# Antibody Fv edits against translation initiation factor IF-1

Target, bacterial translation initiation factor IF-1: MEIEGTIKTVLAGTMFKVELASGHEVLAHISGKMRKRFIRLVVGDRVKMEMSPYDTSKARITYRIG

Starting Fv: VH: EVQLVESGAEVKKPGSSVKVSCKASGDNVNKYRMSWVRQAPGQGLEWMGGIFFVANFPNYAQKFQGRVTITADESTSTAYMELSSLRSEDTAVYYCARQRFYDDPDTGLFAFMDVWGQGTTVTVSS VL: QSALTQPASVSGSLGQSVTISCTGSSSDVEDDNHVSWYQQHPGKAPNLMIYDTNRHSGVSNRFSGSKSGNTASLTISGLQAEDEADYYCSSLIFFIDVVFGGGTKLTVL

The predicted pose of the binder on its target:
């Protein structure tokens, strides 16, 4: 399930707190594809994510929108 | 040189709650997740959840969602785990552990627990 | 219910080598998940030995980690009496949650 959000906080490692349009916050990890392309994410970036099918508080970031 | 020191052993009655503390020394706590892992007598290791100090942002294993609350006080470098509605099967040793993350651009994210507290024994009995 | 499967026990004689397997479920464990290995002596906290294929600082070169497909392996060569312990593998699931294998008791004969 794909969803969009905005980077709110950079956490330890390559993990992020991401705010959804609803105002809910999810814990997200950057995908291997993005890391191999040396994509850097900063607070305020908009991202696309793949939500965990088992826990909607967790996601994998797959694309930086801008 | 990093040490994690947990609070002392607890004996609790069913239905009550327990709160275990874990104080880190010798490290900057903003660089890792503090995880909580328990081990019932004769059983394996079971991850309960953790907290990122930098944002005071907890996350929980599904099994414990609703019964566990993990908090942190960055100013004292201390994390807390509170387990409510205790049952006899919650009798276990409760460990805190520093979980670090290493990002390998080719193969992905490593996560490992390189420093462990001494463990806190919680006994639930009438 | 663990997404990581380990044998319940393994044994080997002094000076021999043993291998402990850790096999992940493909449905709940990411394909590029990395496994870490912990040693636990009775009454003590676990101790990190291996993360992926890297030895943690201070760990003997008798311990090595490897991976093939969904299976990670911990190999202990030149078995010594102090190697007798429980061994756990661990990995991330659901992107960031942690799972442990059920543990393997190593007996040194």
């Amino acid at each position: 399930m794909e969803i969009e959000g905005t980077i709110k906080t950079v956490l330890a490692g390559t993990m992020f707190k991401v705010e959804l349009a609803s105002g809910h916050e999810v814990l997200a990890h950057i995908s291997g594809k993005m890391r191999k392309r040396f994509i850097r994410l900063v607070v305020g970036d908009r991202v696309k994510m793949e939500m965990s099918p088992y826990d909607t508080s967790k996601a994998r970031i797959t694309y930086r929108i801008g | 040189e990093v040490q994690l020191v947990e609070s002392g052993a607890e004996v609790k009655k069913p239905g009550s709650s327990v709160k275990v503390s874990c104080k880190a020394s010798g490290d900057n706590v903003n660089k890792y997740r503090m995880s909580w892992v328990r081990q019932a007598p004769g059983q394996g290791l079971e991850w309960m959840g953790g907290i990122f100090f930098v944002a005071n942002f907890p996350n929980y294993a599904q099994k414990f969602q609703g019964r566990v609350t993990i908090t942190a006080d960055e100013s004292t470098s201390t994390a807390y785990m509170e387990l409510s509605s205790l049952r006899s099967e919650d009798t276990a040793v409760y460990y805190c552990a520093r979980q670090r993350f290493y990002d390998d651009p080719d193969t992905g994210l490593f996560a490992f627990m390189d420093v462990w507290g001494q463990g806190t024994t919680v006994t639930v009995s009438s | 219910q663990s997404a990581l499967t380990q044998p319940a026990s393994v044994s080997g004689s002094l000076g021999q080598s043993v291998t402990i397997s850790c096999t992940g479920s493909s449905s709940d464990v990411e394909d590029d998940n990395h496994v870490s290995w912990y040693q636990q002596h009775p009454g003590k906290a676990p101790n990190l030995m291996i993360y992926d294929t890297n030895r943690h600082s201070g760990v003997s070169n008798r311990f090595s980690g490897s991976k093939s497909g969904n299976t990670a392996s911990l190999t202990i060569s030149g078995l010594q009496a102090e190697d007798e312990a429980d061994y756990y593998c661990s990995s991330l699931i659901f992107f960031i949650d942690v799972v442990f294998g059920g543990g393997t008791k190593l007996t040194v004969l």

Binding was never measured, and all structures and outcomes described here are computational predictions.

## CDR-H2 and CDR-H3 at the target's Leu11 and Arg35

Candidate 1 carried arginine in place of H:Phe52 and alanine in place of H:Asp104 (H: and L: mark the heavy and light chains, each numbered sequentially; target residues have no prefix). Introduced into the starting design, the first parent sequence, these edits produced a large loss in predicted binding. H:Phe52 had rested against Leu11, Ala12, Met15 and Leu27, and H:Asp104 had formed a backbone hydrogen bond with Arg35. The variant could not be placed reliably on the target. A charge on that hydrophobic patch was a plausible cause, although the edits were not separated.

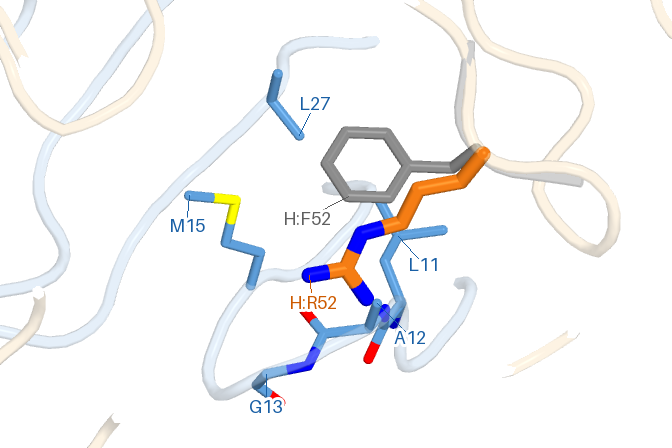
Arginine in place of H:Phe52, overlaid on the parent pose by Leu11, Ala12, Met15 and Leu27, with the old side chain gray, the new one orange and target residues blue. The close-ups each come from a single predicted structure, whose polar contacts are dashed; a bond that most other predictions lack is treated as absent in the text.

Candidate 2, with threonine in place of both H:Leu109 and L:Val98, looked like a far better binder in the prediction and became the parent sequence. The leucine had contacted His29, whereas H:Thr109 only grazed Thr14 and Arg35; neither residue at L:98 made a stable target contact. H:Pro105 gained packing against Arg35, and L:Phe94 exchanged Tyr54 for His29 and Ala59. A smaller, more polar residue at H:109 may have allowed the surrounding loops to settle.

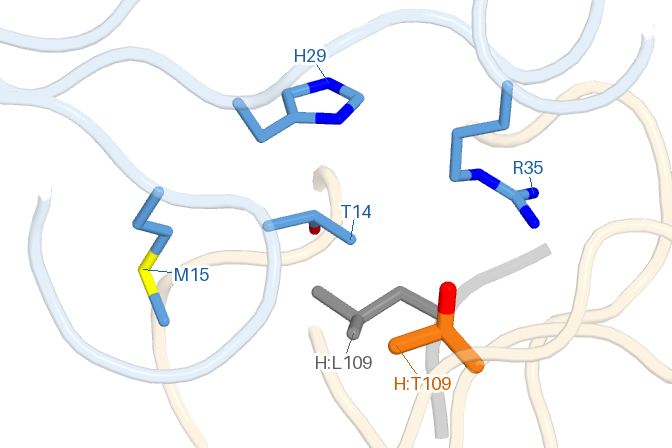
Threonine in place of H:Leu109, with Thr14, Met15, His29 and Arg35.

Candidate 3 put tryptophan in place of H:Phe57 and glutamine in place of H:Pro105, a change that seemed to hurt predicted binding severely. The tryptophan kept the contacts with Leu11, Lys17, Val26 and Leu27 and added Glu25, but nearby H:Ala55 lost Thr9. The proline had lain against Arg35 and Phe38, while glutamine merely brushed Arg35 and Lys36. Either the bulkier aromatic or the loss of proline's rigid ring could have been responsible.

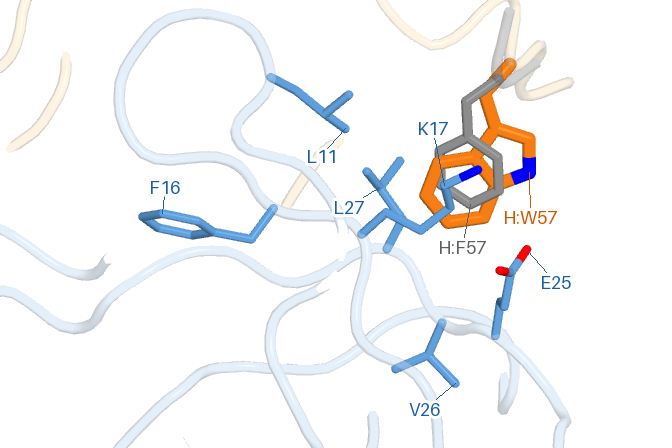
Tryptophan in place of H:Phe57, with Leu11, Lys17, Glu25, Val26 and Leu27.

## The light chain near Tyr54 and Lys58, and the adjoining heavy-chain loops

Candidate 4 had tyrosine in place of L:Asp28 and asparagine in place of L:His56: no predicted gain or loss, so the parent sequence stood. The aspartate's contact with Tyr54 disappeared and the tyrosine found no lasting partner, while L:56 had none before or after. That contact with Tyr54 therefore appeared dispensable.

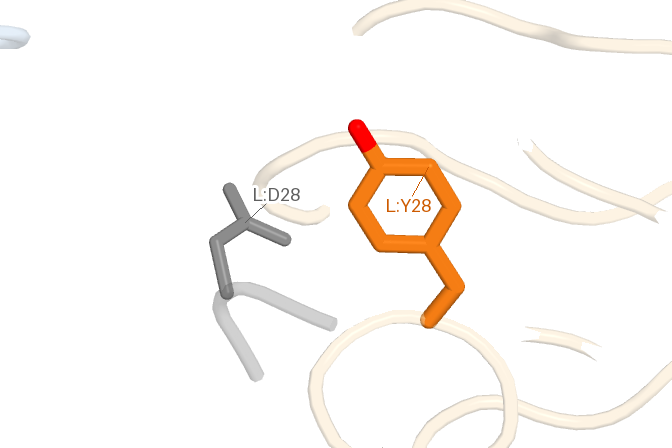
Tyrosine in place of L:Asp28, with the parent overlaid on the new pose and no target residue close enough to draw.

Candidate 5 combined threonine in place of both H:Val54 and L:Ile96 with glutamate in place of L:Asp97, and was of interest because it impaired predicted binding. H:Thr54 lost the valine's contact with Leu11. L:Thr96 kept Met15, Leu27 and Lys58 but no longer reached Ala28 or His29, and L:Glu97 preserved the salt bridge to Lys58 without the accompanying packing. Thinner nonpolar coverage was a likely explanation, though no single edit could be blamed.

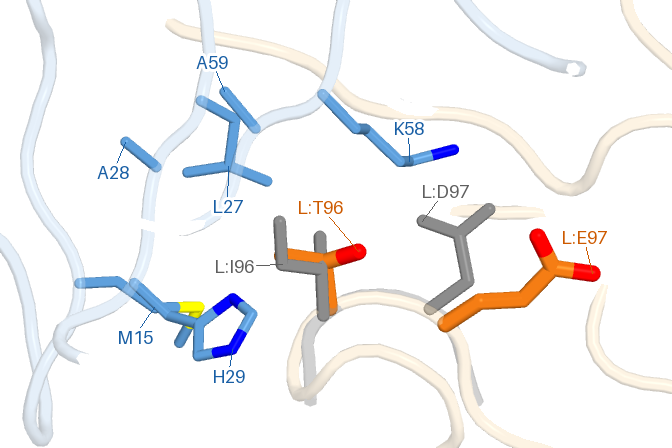
Threonine in place of L:Ile96 and glutamate in place of L:Asp97, with Met15, Leu27, His29 and Lys58.

Candidate 6 carried asparagine in place of H:Asp104, serine in place of H:Thr107 and tyrosine in place of L:Leu92. Introduced into the parent sequence, these edits produced a gain in predicted binding and were carried forward. Their direct contacts explained little: H:104 still only skimmed Arg35, H:107 had no stable partner, and L:Tyr92 newly brushed Met15 and Lys58.

Elsewhere, H:Asp103 gained a hydrogen bond to Thr14, L:Asp28 a salt bridge to Arg60, and L:Phe94 contact with Met15. The benefit may have been indirect, with these gains outweighing losses such as the backbone hydrogen bond between H:Tyr60 and Lys58.

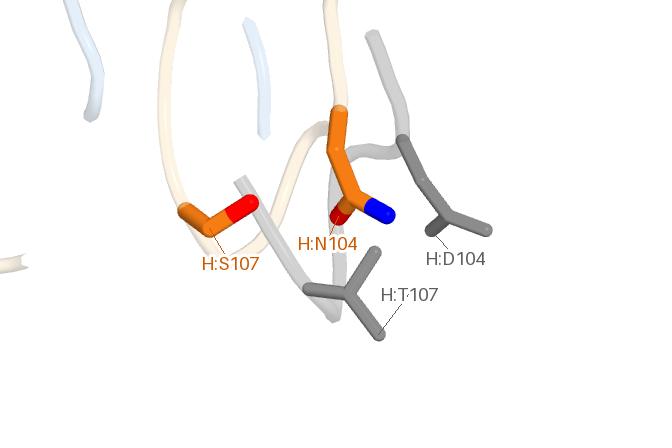
Asparagine in place of H:Asp104 and serine in place of H:Thr107, with no target residue close enough to draw.

## The Glu25–His29 strand and Arg60

Candidate 7, with tyrosine in place of both H:Phe57 and L:Glu30, looked like a worse binder than the parent sequence when modelled. H:Tyr57 added hydrogen bonds to the backbone of Glu25 and Leu27 but lost Leu11. L:Tyr30 gave up the glutamate's salt bridge with Arg35 and leaned on Arg60, whose bridge to L:Asp28 also disappeared. The new hydrogen bonds apparently did not repay the lost hydrophobic contact and charge pairing.

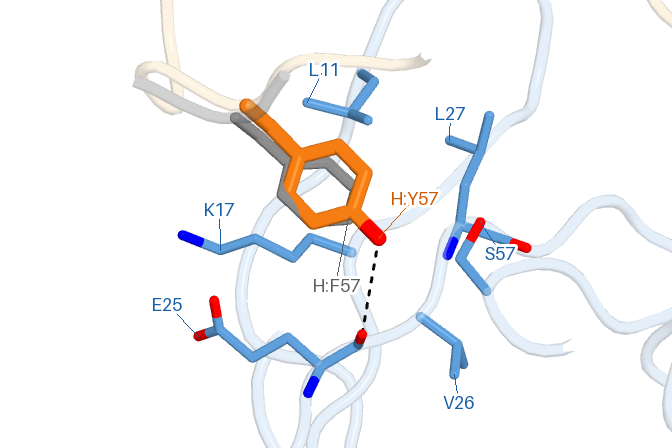
Tyrosine in place of H:Phe57, with Leu11, Lys17, Glu25, Val26 and Leu27.

Candidate 8 put arginine in place of L:Ser27 and threonine in place of L:Asp28, which seemed to do nothing to predicted binding and was not retained. The serine had grazed Tyr54 and the aspartate had paired with Arg60; neither replacement engaged the target. L:Asp31 took up a salt bridge with Arg60, suggesting that one acidic residue in this loop could cover for another.

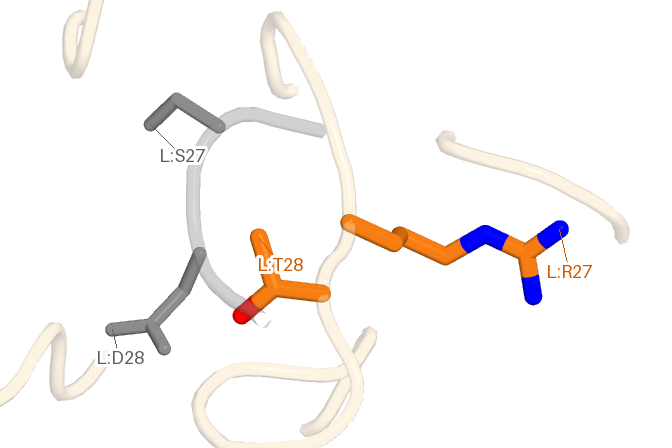
Arginine in place of L:Ser27 and threonine in place of L:Asp28, with the parent overlaid on the new pose and no target residue within drawing range.

Candidate 9 had methionine in place of H:Asp106 and tyrosine in place of L:Phe94: predicted to bind better, and kept as the parent sequence. The methionine lay against Lys36, where the aspartate had made no stable contact. L:Tyr94 retained only His29, relinquishing Met15, Leu27, Ala28 and Lys58, while L:Tyr92 settled against Met15.

Arg35 gained a backbone hydrogen bond with H:Pro105 and a salt bridge with L:Asp31, but lost its packing with that proline and its bridge to H:Asp103. Methionine can suit the aliphatic stem of a lysine, although the gain could equally have come from the tyrosine or the wider rearrangement.

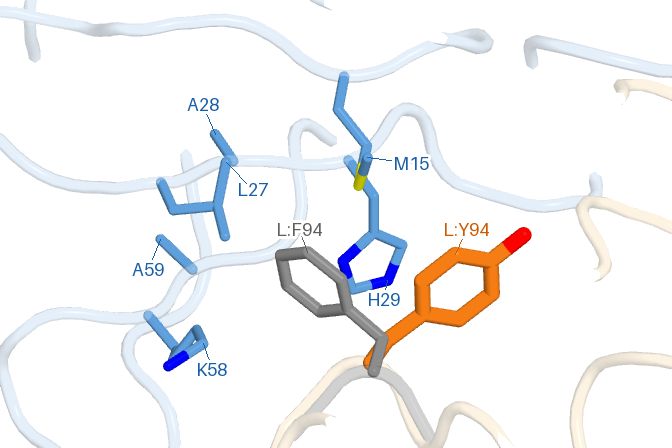
Tyrosine in place of L:Phe94, with Met15, Leu27, Ala28, His29 and Lys58.

Candidate 10 carried tyrosine in place of H:Phe57, leucine in place of L:Ile96 and serine in place of L:Asp97. Introduced into the parent sequence, they produced a large loss in computed binding. H:Tyr57 lost Glu25 and Val26, L:Leu96 met Met15 and Leu27 instead of Tyr54, and the serine abandoned the salt bridge to Lys58. The binder shifted, and H:Ala55 came away from Thr9 and Lys17. Disturbing the aromatic contact and the charge pair together may have loosened the pose.

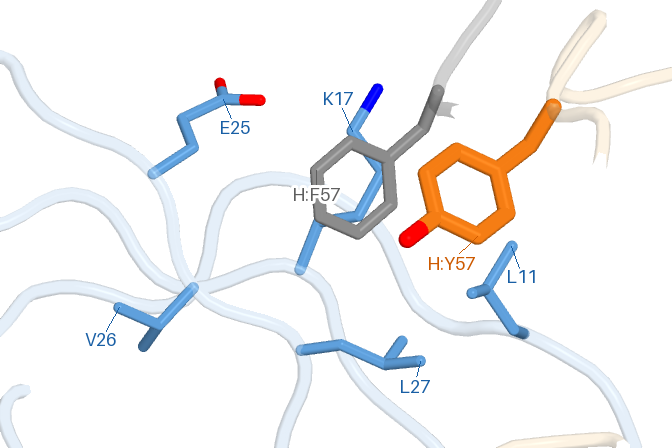
Tyrosine in place of H:Phe57, shown beside Leu11, Lys17, Glu25, Val26 and Leu27.

## CDR-L1 at Gly32 and the aromatic residues around Met15

Candidate 11, with aspartate in place of L:Glu30 and isoleucine in place of L:Asp31, merited attention because it weakened predicted binding. The glutamate had contacted Ser31, hydrogen-bonded to the Gly32 backbone and paired with Arg60, while L:Asp31 had paired with Arg35. Neither new residue held a target contact. Since aspartate is one methylene shorter than glutamate, the contacts at L:30 seemed to require reach as well as charge.

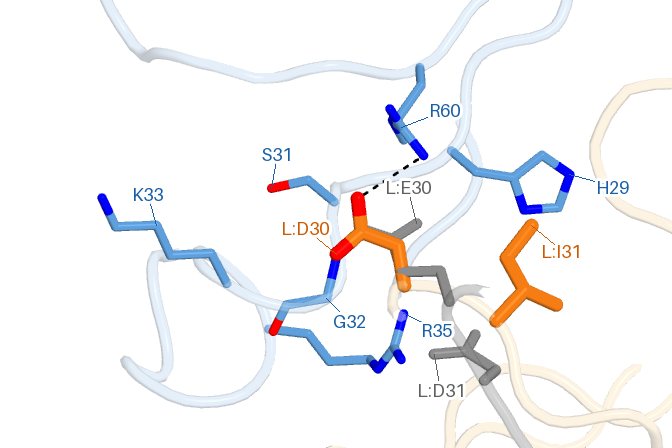
Aspartate in place of L:Glu30 and isoleucine in place of L:Asp31, with Ser31, Gly32, Arg35 and Arg60.

Candidate 12, with leucine in place of H:Phe101 and proline in place of L:Glu30, looked like a far worse binder in the model. Leucine kept the ring's contact with Met15 but lost Ala12, and proline reproduced none of the glutamate's interactions. The bond between H:Pro105 and Arg35 and the contact between H:Met106 and Lys36 also vanished, so the damage appeared to spread along the target's helix.

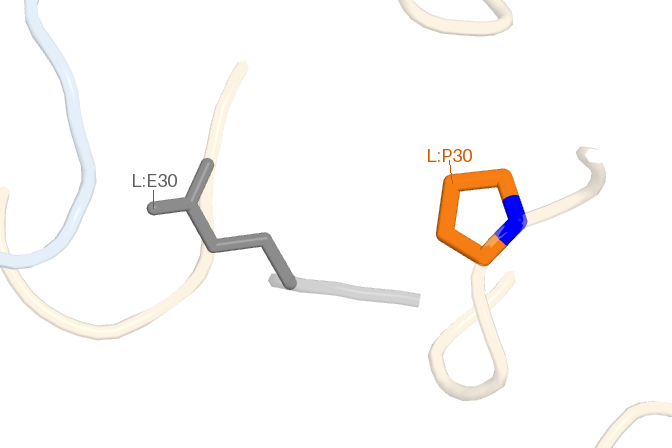
Proline in place of L:Glu30, with the parent overlaid on the new pose and no target residue near enough to show.

Candidate 13 put aspartate in place of both H:Phe57 and H:Ser107 and tryptophan in place of L:Ser27, which seemed to hurt predicted binding greatly. No dependable pose emerged. In the parent, H:Ser107 had only brushed Arg35 and L:Ser27 had no stable partner, whereas H:Phe57 had spanned Leu11, Lys17 and Glu25 through Leu27. A carboxylate facing those leucines and Glu25 was the most plausible cause.

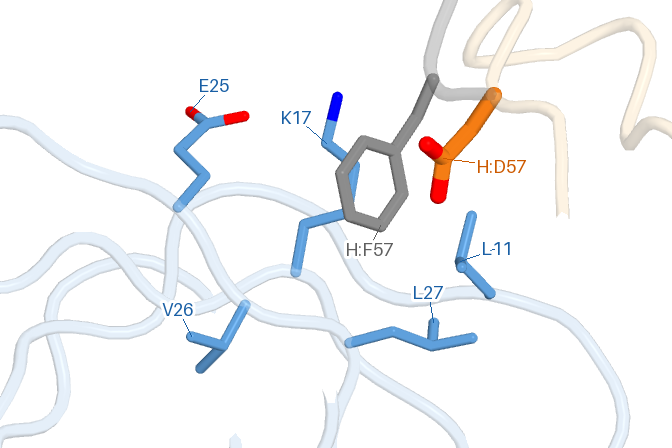
Aspartate in place of H:Phe57, with Leu11, Lys17, Glu25, Val26 and Leu27.

Candidate 14 had serine in place of H:Phe101, arginine in place of L:Tyr94 and threonine in place of L:Asp97: predicted to bind far worse, and dropped. The original residues had, respectively, covered Ala12 and Met15, contacted His29 and paired with Lys58. The new complex was too uncertain for contacts to be assigned. Removing aromatic surface while making the binder more positive probably suited this basic site poorly.

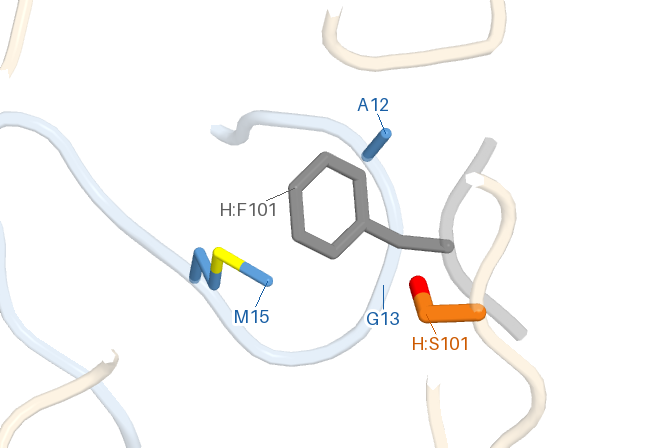
Serine in place of H:Phe101, with Ala12, Gly13 and Met15.

## CDR-H3 between Thr14 and Phe38

Candidate 15, with serine in place of H:Phe101 and leucine in place of H:Thr109, was informative because it sharply impaired predicted binding. The serine left Ala12 and Met15 and scarcely reached Gly13. The leucine returned to His29 at the expense of threonine's hydrogen bond to Thr14, and L:Glu30 lost its bond to Gly32. This agreed with candidate 2 in favoring threonine at H:109, although loss of the ring alone might have sufficed.

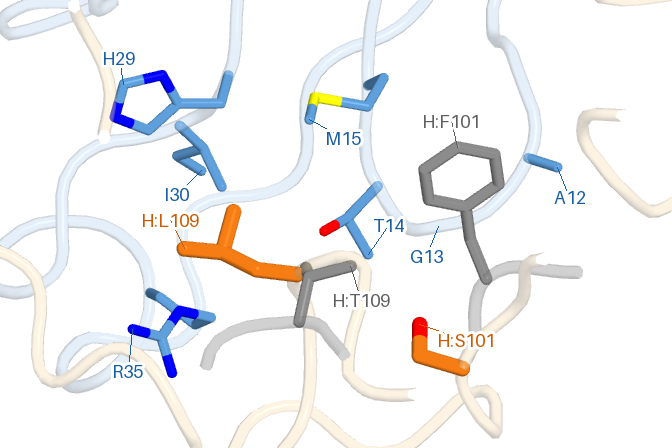
Serine in place of H:Phe101 and leucine in place of H:Thr109, with Ala12, Gly13, Thr14, Met15 and His29.

Candidate 16 carried methionine in place of H:Arg33 and tryptophan in place of H:Pro105. Introduced into the parent sequence, the pair produced a loss in predicted binding. The arginine's marginal contact with Leu27 disappeared. Tryptophan kept the backbone hydrogen bond to Arg35 and lay against Ile30 and Arg35 instead of Phe38. Although new hydrogen bonds formed elsewhere, those from H:Ala55 to Lys17 and H:Asp103 to Thr14 were lost, and H:Met106 left Lys36. The large ring may have displaced its neighbors.

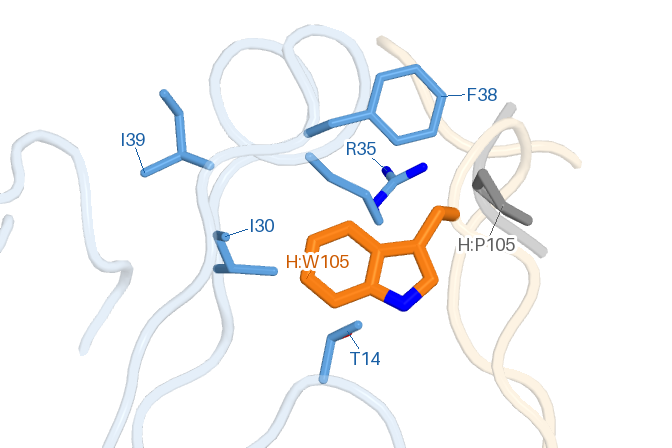
Tryptophan in place of H:Pro105, with Thr14, Ile30, Arg35 and Phe38.

Candidate 17, with aspartate in place of H:Asn104 and serine in place of L:Asp31, looked like neither a better nor a worse binder in the prediction and was not adopted. H:104 kept its backbone hydrogen bond to Arg35 with either side chain. The serine lost the salt bridge to Arg35, perhaps offset by new backbone hydrogen bonds linking L:Glu30 to Arg35 and H:Thr109 to Gly13. This tolerance pointed to L:Glu30 as the likelier source of the loss in candidate 11.

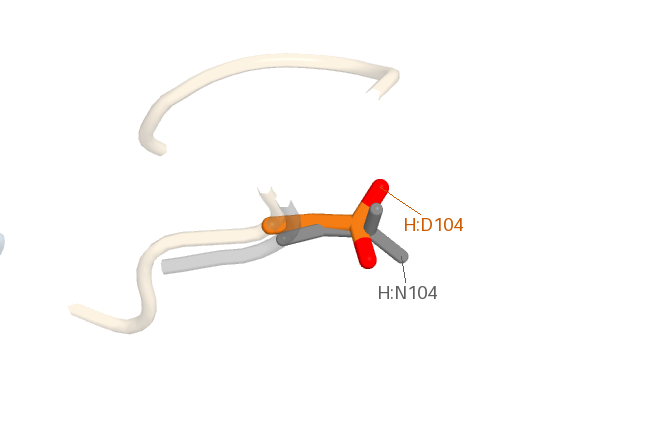
Aspartate in place of H:Asn104, with no target residue close enough to draw.

## The complete interface

Candidate 9 was the best design overall, with a confidently modelled interface and far better predicted binding than the start. It had accumulated H:Asn104, H:Met106, H:Ser107, H:Thr109, L:Tyr92, L:Tyr94 and L:Thr98.

Final Fv: VH: EVQLVESGAEVKKPGSSVKVSCKASGDNVNKYRMSWVRQAPGQGLEWMGGIFFVANFPNYAQKFQGRVTITADESTSTAYMELSSLRSEDTAVYYCARQRFYDNPMSGTFAFMDVWGQGTTVTVSS VL: QSALTQPASVSGSLGQSVTISCTGSSSDVEDDNHVSWYQQHPGKAPNLMIYDTNRHSGVSNRFSGSKSGNTASLTISGLQAEDEADYYCSSYIYFIDTVFGGGTKLTVL

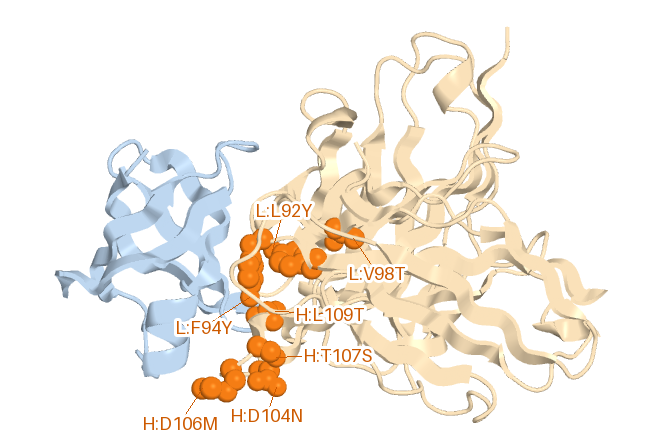
The final complex, with the target pale blue, the binder pale orange and side chains that differ from the start as orange spheres.

Because every candidate combined edits, preferences at single positions remained inferences. The predictions favored phenylalanines at H:52, H:57 and H:101 over the hydrophobic patch of Leu11, Ala12, Met15 and Leu27. L:Tyr92 on Met15, L:Tyr94 on His29, L:Ile96 on Tyr54 and the unedited L:Phe95 along Ser52 through Tyr54 extended this packing. Along CDR-H3, they favored a small polar threonine at H:109 beside Thr14, proline at H:105 against Arg35 and Phe38, and possibly methionine at H:106 against Lys36. The basic rim was best matched by acids of suitable length, with glutamate at L:30 for Gly32 and Arg60 and aspartate at L:97 for Lys58; the acids at L:28 and L:31 each appeared replaceable.

The predictions disfavored candidates that put charged, hydroxyl-bearing or differently sized residues in place of those heavy-chain phenylalanines, enlarged H:105 or H:109, or altered L:Glu30 or L:Asp97, even when the charge was conserved.